Interviewer: The target is a LytR/AlgR family response regulator transcription factor from Eubacteriales.
Target sequence: MHQTTTLHESGFDGEKKDDRKILKQYLEKIMGYMEENKCSRKRFLVLPYRKNEFVLDEEEIEYIERDKRITKIHTLNGIVLTTMKMSEVEAYLDKERFVMCHNSFIVNLEKIRIFGRAEITLRSGDKVPISRSHWKQTRDTFERWTEENMKKGGV
Starting binder sequence: SEPVFFTFNKKVTPEQIAEQFNKYGFDAHVTPLGGGKYYAILATRPKDGKREYVIVLMKEPKDPSEVLVGRYEEETMKIIRELLKKL

Predicted complex (target, then binder):
């Protein structure tokens, strides 16, 4: 590994110089997010919508819904919109906490109140469907999650 | 203080960096930025009764790769340099 400090930056071309500026801007944005949240956050998404990008803690997500060209992120504090595709969002979510239960829905396992045969009821009372093709994986993932997480509640 | 750039002598992916942080006792995750042109790795661990974090940023990986690392306490910076050297 060859290391270069900011004080001894290598002489890359102008494209690299622009990228370094953008990386510093993201660093400041993410550091600000961590400071506002007292460094308690572990995972986050950066969600583009129109001309803006929003930083969202994955733990605030209740479920995710695809509505045509817009992905809706349902949180306790409201709905966050993004143009990210479901597959892009899914790729960066914690696979131990989230499951795609339907081609148009991803749910946070921690936020499930009722795991039904054909639908999930979330802690908000919202309901999302479980598709036939996703049923076995969704059930197996939920059962594993409850087994791993219910052990902490057993005293 | 100022963030630090590190240049590798090879191509390194954001996932490889996150995995390396995990080997050193962090809980690290990759987040895409700018539509996948850039990436953030947020690595956290418990330290001194609080939660410490490290942020690593990079462009889409190329050979050679470059990362931007935030500036942290010297003990933590020593750990970061070590884990990056072993990639």
């Amino acid at each position: 590994m060859h290391q270069t400090t900011t004080l001894h930056e290598s002489g890359f071309d102008g494209e690299k110089k622009d990228d370094r500026k953008i990386l510093k801007q993201y660093l400041e944005k993410i550091m600000g997010y961590m400071e506002e949240n007292k460094c308690s956050r572990k995972r986050f998404l950066v969600l583009p919508y129109r001309k803006n990008e929003f930083v969202l803690d994955e733990e605030e997500i209740e479920y995710i819904e695809r509505d045509k060209r817009i992905t809706k992120i349902h949180t306790l504090n409201g709905i966050v919109l993004t143009t990210m595709k479901m597959s892009e969002v899914e790729a960066y979510l914690d696979k131990e906490r989230f499951v795609m239960c339907h081609n148009s829905f991803i749910v946070n396992l921690e936020k499930i109140r009722i795991f039904g045969r054909a639908e999930i009821t979330l802690r908000s009372g919202d309901k999302v469907p479980i598709s036939r093709s996703h049923w076995k994986q969704t059930r197996d993932t939920f059962e594993r999650w409850t087994e791993e997480n219910m052990k902490k509640g057993g005293v | 203080s100022e963030p630090v750039f590190f240049t590798f002598n090879k191509k390194v992916t954001p996932e490889q960096i996150a995995e390396q942080f995990n080997k050193y006792g962090f809980d690290a995750h990759v987040t895409p930025l700018g539509g996948g042109k850039y990436y953030a790795i947020l690595a956290t661990r418990p330290k001194d009764g609080k939660r410490e974090y490290v942020i690593v940023l990079m462009k889409e990986p190329k050979d050679p790769s470059e990362v931007l690392v935030g500036r942290y306490e010297e003990e933590t910076m020593k750990i970061i340099r070590e884990l990056l050297k072993k990639l």
The structures and binding effects discussed here are all computed, not measured, and only experiments could confirm them.

Interviewer: Trial 1 takes the starting design as the baseline and makes three substitutions in the binder: Glu2 to Tyr, Val30 to Thr and Ala40 to Thr. Will they let the binder engage the target more strongly?

Designer: No, less strongly, by prediction, so the baseline stays. Binder Val30, on the second strand, rests against target Tyr92, and Thr30 keeps only a marginal touch there. Thr40 does gain contact with target Ile30 and Phe44, while residue 2 has no steady partner either way. One possible reason is that threonine is more polar than valine and suits the Tyr92 ring less well.

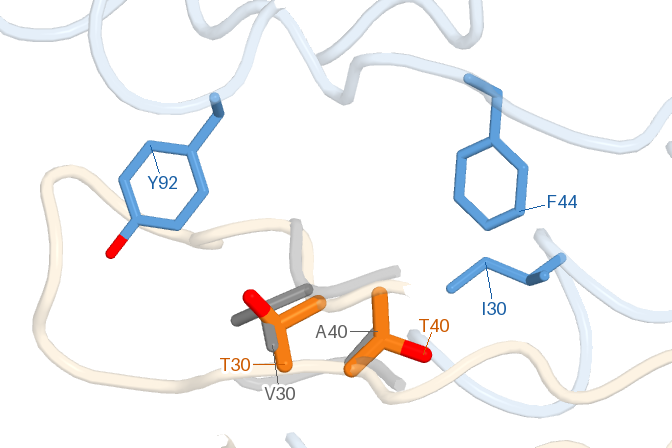
Val30 to Thr and Ala40 to Thr, with the old side chains in gray, the new ones in orange and target residues Ile30, Phe44 and Tyr92 in blue. These views use one predicted model apiece and draw its polar contacts as dashes; a bond that most other predictions lack is treated as absent in the text.

Interviewer: Trial 2 starts from the same baseline. Suppose someone swaps in Phe8 to Tyr, Tyr53 to Arg and Ile55 to Trp. Is that an upgrade for binding?

Designer: No, a downgrade, and a large one in the predictions; the baseline is unchanged. Tyr53 and Ile55 sit on the binder's fourth strand. Tyr53 lies against target Met34 and Cys39, and Ile55 nestles among Leu27, Ile30 and Met31. Phe8 has no steady contact to lose. With the substitutions, the model can't place the binder reliably, so there are no new contacts to read. Tryptophan is much larger than isoleucine, and may be too big for that spot.

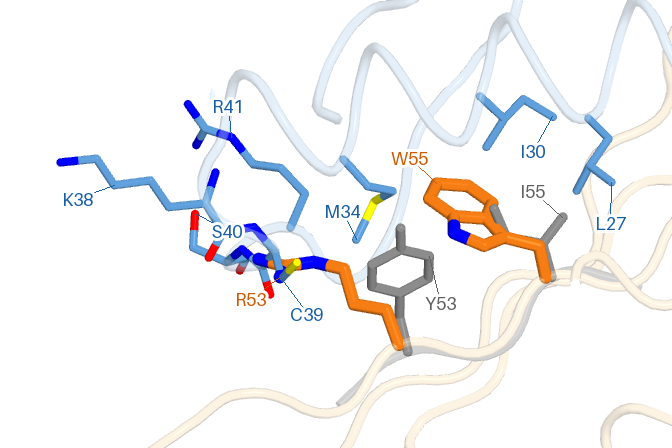
Tyr53 to Arg and Ile55 to Trp, laid onto the earlier design's pose, near target residues Leu27, Ile30, Met34 and Cys39.

Interviewer: Trial 3, on the same baseline, brings Tyr38 to Phe, Thr44 to Lys and Ile55 to Val. Is binding to the target enhanced in this variant?

Designer: No, diminished, and heavily so by prediction. The baseline stands. Tyr38, on the third strand, hydrogen-bonds to target Asp19 and also lies against Ile22, Leu23 and Tyr26. Thr44 only grazes target Arg41 and Lys42, and Ile55 has the helix contacts described above. The variant gets no dependable pose. Phenylalanine has no hydroxyl, so losing the bond to Asp19 may contribute, though three substitutions arrive together.

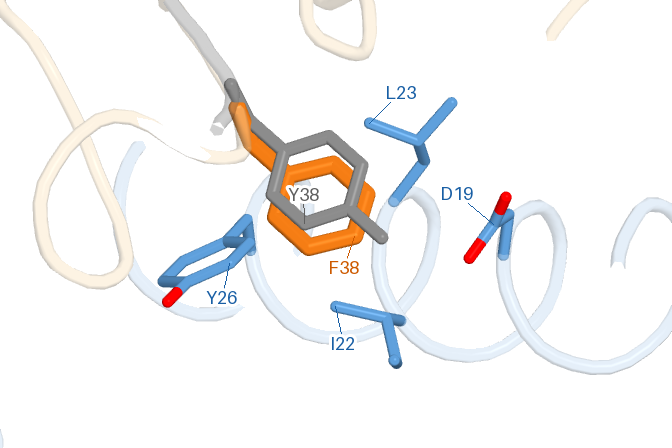
Tyr38 to Phe, beside target residues Asp19, Ile22, Leu23 and Tyr26.

Interviewer: Trial 4 keeps that baseline and changes Phe5 to Trp, His29 to Glu and Gly70 to Asp. Does this reduce the binder's affinity for the target?

Designer: Yes, predicted affinity seems to decrease, and by a lot, so nothing is carried forward. Phe5, on the first strand, covers target Arg20 and Lys24. His29, on the second, hydrogen-bonds to target Arg43. Gly70 sits in a loop at the fringe of Leu27. The new arrangement can't be modelled with confidence. On charge alone, Glu29 ought to suit Arg43, so the contacts don't explain this result.

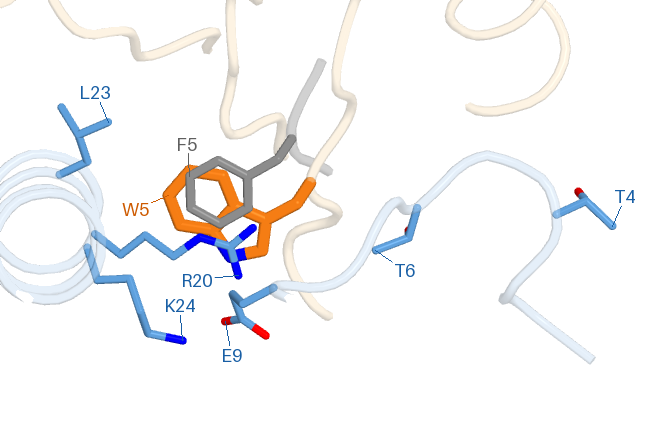
Phe5 to Trp, near target residues Arg20, Leu23 and Lys24.

Interviewer: Trial 5, again from the starting design, has His29 to Glu, Ala40 to Gln and Leu57 to Phe. What does that do to binding?

Designer: It weakens predicted binding severely, and the baseline holds. Leu57, on the fourth strand, fits against target Leu23, Tyr26 and Leu27. Ala40 has slight contact with Ile30 and Phe44, and His29 is the partner of Arg43. No trustworthy pose emerges for the replacements. Phenylalanine is bulkier than leucine and may crowd the place at 57, but the trial can't separate it from Glu29 or Gln40.

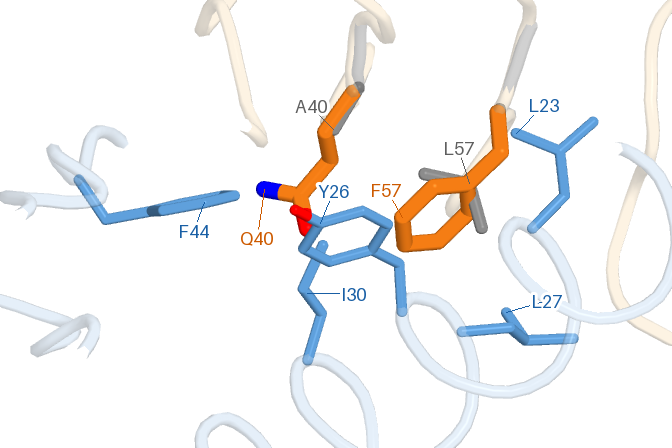
Ala40 to Gln and Leu57 to Phe, laid onto the earlier design's pose, near target residues Leu23, Tyr26, Leu27, Ile30 and Phe44.

Interviewer: Trial 6 applies Phe8 to His, Gly34 to Leu and Leu57 to Phe to the same baseline. For binding to the target, is this variant an upgrade or a downgrade?

Designer: A downgrade, and a big one by prediction; the starting design remains the baseline. Gly34, in a loop, uses its backbone to hydrogen-bond with target Tyr26 and Glu53. Phe8 has no steady contact, and Leu57 has the same three helix neighbors as before. The variant's placement is too uncertain to interpret. Glycine has no side chain, so leucine could be crowding a tight approach at 34.

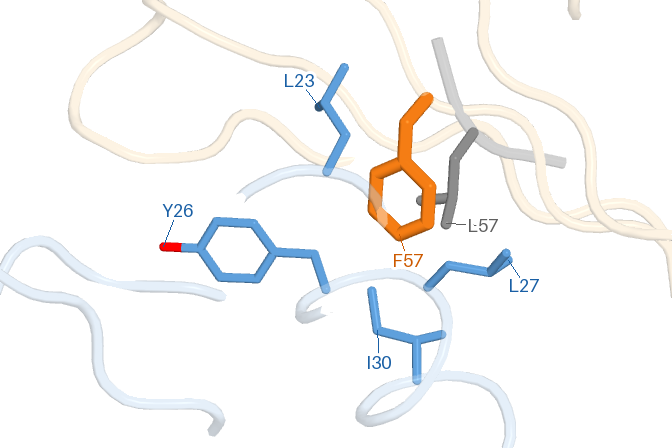
Leu57 to Phe, near target residues Leu23, Tyr26, Leu27 and Ile30.

Interviewer: Trial 7 makes Phe5 to Tyr, His29 to Tyr and Thr31 to Val in the starting design. Will these let the binder engage the target more strongly?

Designer: Yes, more strongly, by prediction, and all three substitutions enter the baseline. Tyr5 stays against target Arg20, and its backbone pairs with that of Ser10. The side chain of Tyr29 hydrogen-bonds to the backbone of Lys42 and Phe44 while still covering Arg43. Thr31 gives up a hydrogen bond to Phe44's backbone, and Val31 sits against Phe44 and Val46 instead. Elsewhere, binder Glu2 and Asp27 form salt bridges with target Lys24 and Arg41. A greasier side chain at 31 may suit those neighbors, but the gain belongs to the set.

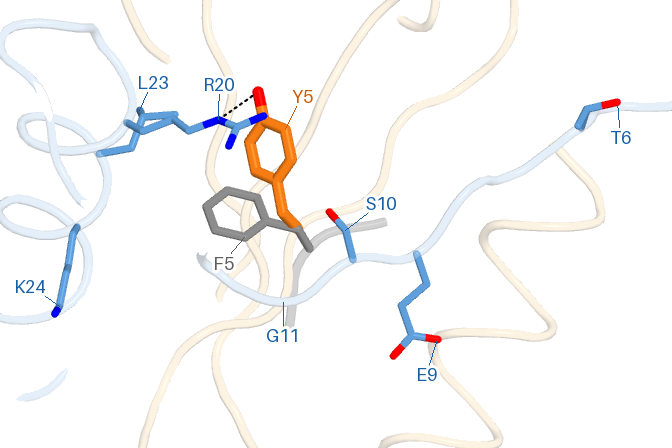
Phe5 to Tyr, near target residues Glu9, Ser10, Arg20 and Lys24.

Interviewer: Trial 8 builds on that new baseline with Val30 to Arg, Pro32 to Tyr and Ile55 to Pro. Suppose someone swaps these in. Is that an upgrade for binding?

Designer: No, a steep downgrade in the predictions, so the trial 7 design stays the baseline. Val30 and Pro32 both lean on target Tyr92, and Ile55 sits among Leu27, Ile30 and Met31. After the substitutions the model has no firm idea of how the binder docks. Proline generally disrupts strands, so placing it at 55, in the middle of one, is a plausible culprit, though not an isolated one.

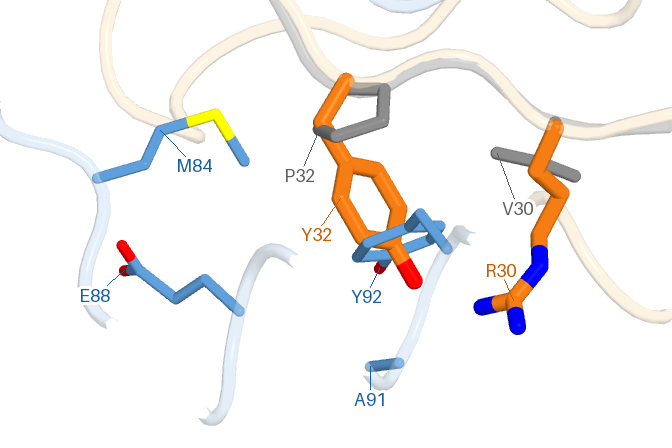
Val30 to Arg and Pro32 to Tyr, laid onto the earlier design's pose, near target residues Met84, Glu88 and Tyr92.

Interviewer: Trial 9 takes the same baseline and makes Tyr29 to Glu, Val31 to Lys and Lys85 to Ala. Is binding to the target enhanced?

Designer: No, greatly diminished by prediction, and the baseline stands. This time the pose can be read. Glu29 forms a salt bridge with target Lys42, but Tyr29's contact with Arg43 goes. Lys31 hydrogen-bonds to the backbone of Lys42 and Phe44, yet loses Val46. Ala85, on the second helix, has less hold on Leu7 than the lysine had. Val30 also drops its contact with Tyr92. A charged lysine probably suits the greasy surroundings of position 31 poorly.

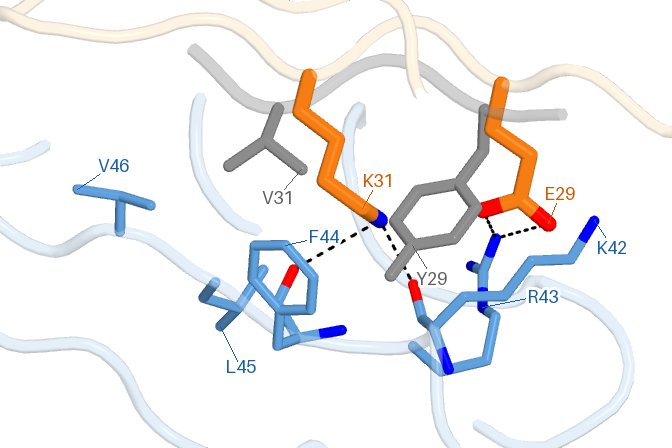
Tyr29 to Glu and Val31 to Lys, near target residues Lys42, Arg43, Phe44 and Val46.

Interviewer: Trial 10 puts Leu42 to Val, Leu57 to Thr and Asp63 to Glu into the trial 7 design. Does that reduce the binder's affinity for the target?

Designer: No, predicted affinity seems to increase, and the three substitutions join the baseline. Thr57 keeps all of leucine's neighbors, target Leu23, Tyr26 and Leu27, and its side chain adds a hydrogen bond to Leu23's backbone. Val42 still meets Met34 and Phe44. Residue 63 has no steady contact before or after. Binder Glu15 also gains a hydrogen bond to target Tyr92. The added bond at 57 may help, but no variant isolates it.

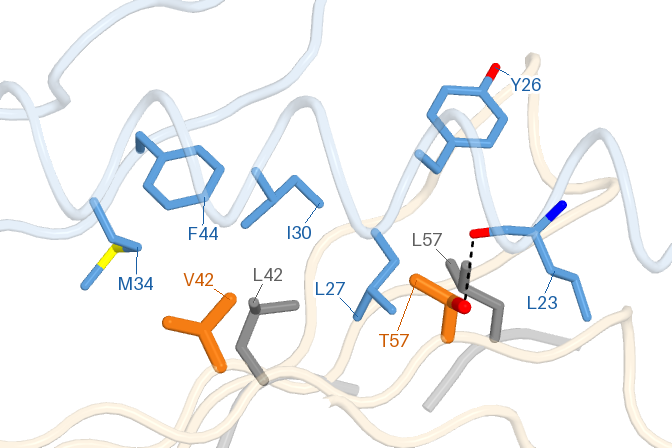
Leu42 to Val and Leu57 to Thr, near target residues Leu23, Tyr26, Leu27, Met34 and Phe44.

Interviewer: Trial 11 works from the trial 10 design: Phe6 to Leu, Thr7 to Glu and Tyr29 to Trp. What does that do to binding?

Designer: Nothing notable; predicted binding holds steady, and the baseline is kept as it was. Phe6, on the first strand, touches target Gln3, whereas Leu6 meets Leu7 and Glu9. Glu7 forms a salt bridge with Lys16 and hydrogen bonds with His8. Trp29 covers Lys42 and Arg43, where Tyr29 covers Arg43 and Phe44. Meanwhile Val31 loses Leu45, and Tyr38 loses its packing against Asp19. Gains and losses may simply offset each other.

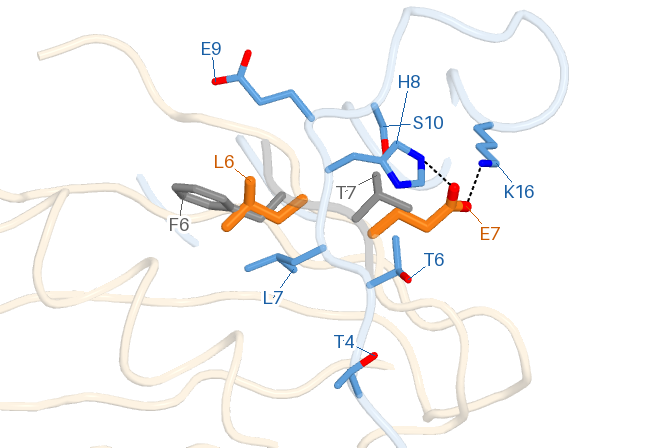
Phe6 to Leu and Thr7 to Glu, near target residues Leu7, His8, Glu9 and Lys16.

Interviewer: Trial 12 returns to the trial 10 baseline with Phe6 to Ile, Glu15 to Tyr and Glu66 to Ser. Is this variant an upgrade or a downgrade for binding?

Designer: A downgrade, by prediction, and the baseline remains. Glu66, on the fifth strand, has salt bridges to target Lys16 and Arg20, and Ser66 has only a faint contact with Glu15 of the target. Tyr15, on the binder's first helix, loses the hydrogen bond to Tyr92. Ile6 swaps Gln3 for Leu7. Removing a negative charge that faces two positive ones is a likely cost.

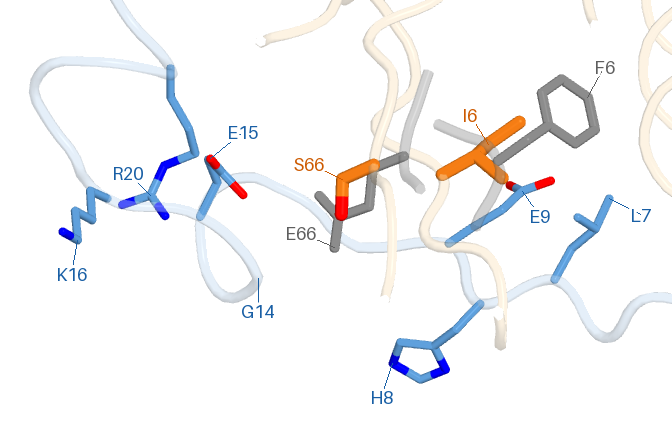
Phe6 to Ile and Glu66 to Ser, near target residues Leu7, Glu15, Lys16 and Arg20.

Interviewer: Trial 13, still on the trial 10 design, has Tyr29 to Ser, Thr44 to Ala and Thr57 to Phe. Will it let the binder engage the target more strongly?

Designer: No, far less strongly, by prediction, so the baseline doesn't move. Tyr29 covers target Arg43 and Phe44, Thr44 skims Met34, Cys39 and Ser40, and Thr57 has its bond to Leu23's backbone. The model finds no reliable placement for the replacements. As in trials 5 and 6, the bulk of phenylalanine at 57 may be a problem, although serine also strips away the aromatic ring at 29.

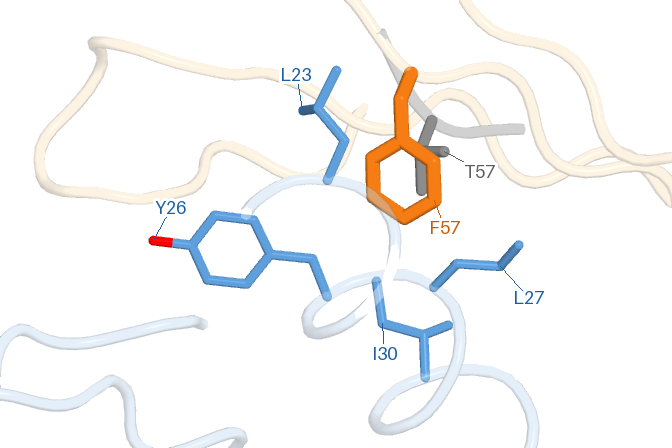
Thr57 to Phe, near target residues Leu23, Tyr26, Leu27 and Ile30.

Interviewer: Trial 14 uses the same baseline. Suppose someone swaps in Tyr5 to Trp, Tyr29 to Glu and Val31 to Ala. Is that an upgrade for binding?

Designer: No, a marked downgrade by prediction, and the trial 10 design stays the baseline. Trp5 keeps Arg20 and adds target Leu23, and Glu29 forms a salt bridge with Arg43. Ala31, however, holds on to Phe44 alone, where Val31 also reaches Leu45 and Val46. Val30 loses Tyr92 too. Alanine's small size may leave that strand poorly covered, and the new salt bridge evidently doesn't compensate.

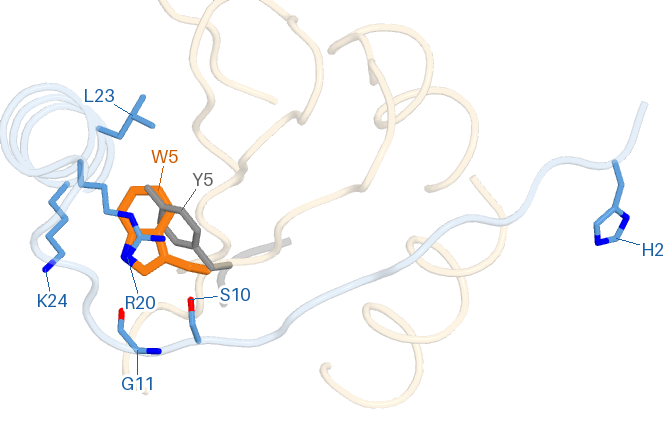
Tyr5 to Trp, near target residues Ser10, Arg20, Leu23 and Lys24.

Interviewer: Trial 15 gives the trial 10 design Thr7 to Ser, Tyr39 to Phe and Met58 to Gln. Is binding to the target enhanced?

Designer: Yes, enhanced, by prediction, and these substitutions become part of the baseline. Ser7 pairs backbone to backbone with target His8. Phe39, on the third strand, settles against Tyr92, which Tyr39 only brushes. Residue 58 has just a slight contact with Leu23 in either form. Glu15's hydrogen bond to Tyr92 disappears, so that bond isn't essential to the gain. The less polar ring at 39 may suit Tyr92 better, but the three changes can't be separated.

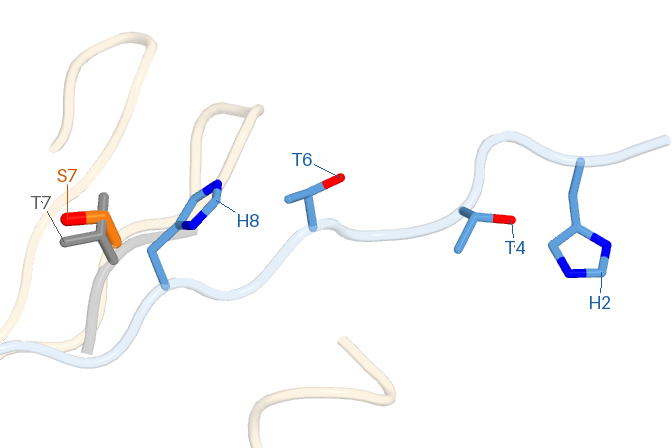
Thr7 to Ser, near target residues Thr6 and His8.

Interviewer: Which design finishes as the overall best?

Designer: The trial 15 design, which combines the substitutions from trials 7, 10 and 15. It is predicted to bind far more strongly than the starting design, with a confidently modelled interface.
Final binder sequence: SEPVYFSFNKKVTPEQIAEQFNKYGFDAYVVPLGGGKYFAIVATRPKDGKREYVIVTQKEPKEPSEVLVGRYEEETMKIIRELLKKL

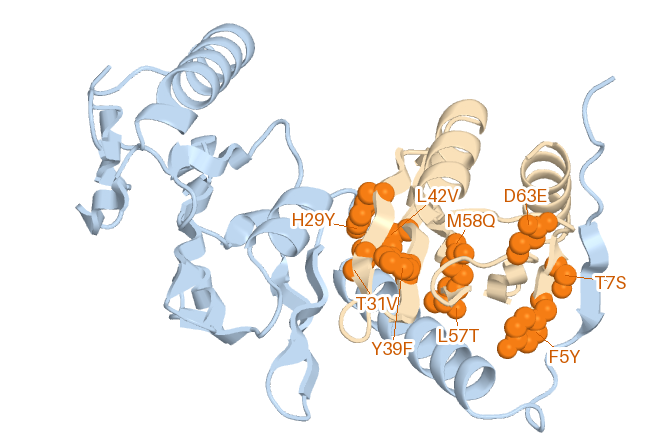
The whole final complex, with the target in pale blue, the binder in pale orange and the side chains that differ from the start as orange spheres.

Interviewer: So what does this target want from a binder?

Designer: The predictions favor a snug, mostly greasy face against the target's helix residues Leu23, Tyr26, Leu27, Ile30 and Met31. Binder Leu33, Ile55, Thr57 and Leu68 supply it. Position 55 favors isoleucine; tryptophan, valine and proline all appear in trials that fall far behind. Position 57 favors a compact side chain, threonine over leucine, and phenylalanine fares badly in all three of its trials.

Against the target strand at Phe44 to Val46, position 31 favors valine over lysine or alanine. Next to it, position 29 favors an aromatic: tyrosine is in the best design and tryptophan is in a trial that breaks even. Glutamate there sits in four heavily losing trials, even when it gains a salt bridge. Target Tyr92 favors Val30, Pro32 and Phe39 around it.

Charge helps where it is matched. Lys59 pairs with target Asp19, which Tyr38 also hydrogen-bonds, while Glu66 pairs with Arg20 and Asp27 with Arg41. The things to avoid are extra bulk at 57, proline within the strand at 55, charge at 31 and the loss of Glu66. Each of these substitutions was tried in company, so these are leanings in the predictions, not isolated effects.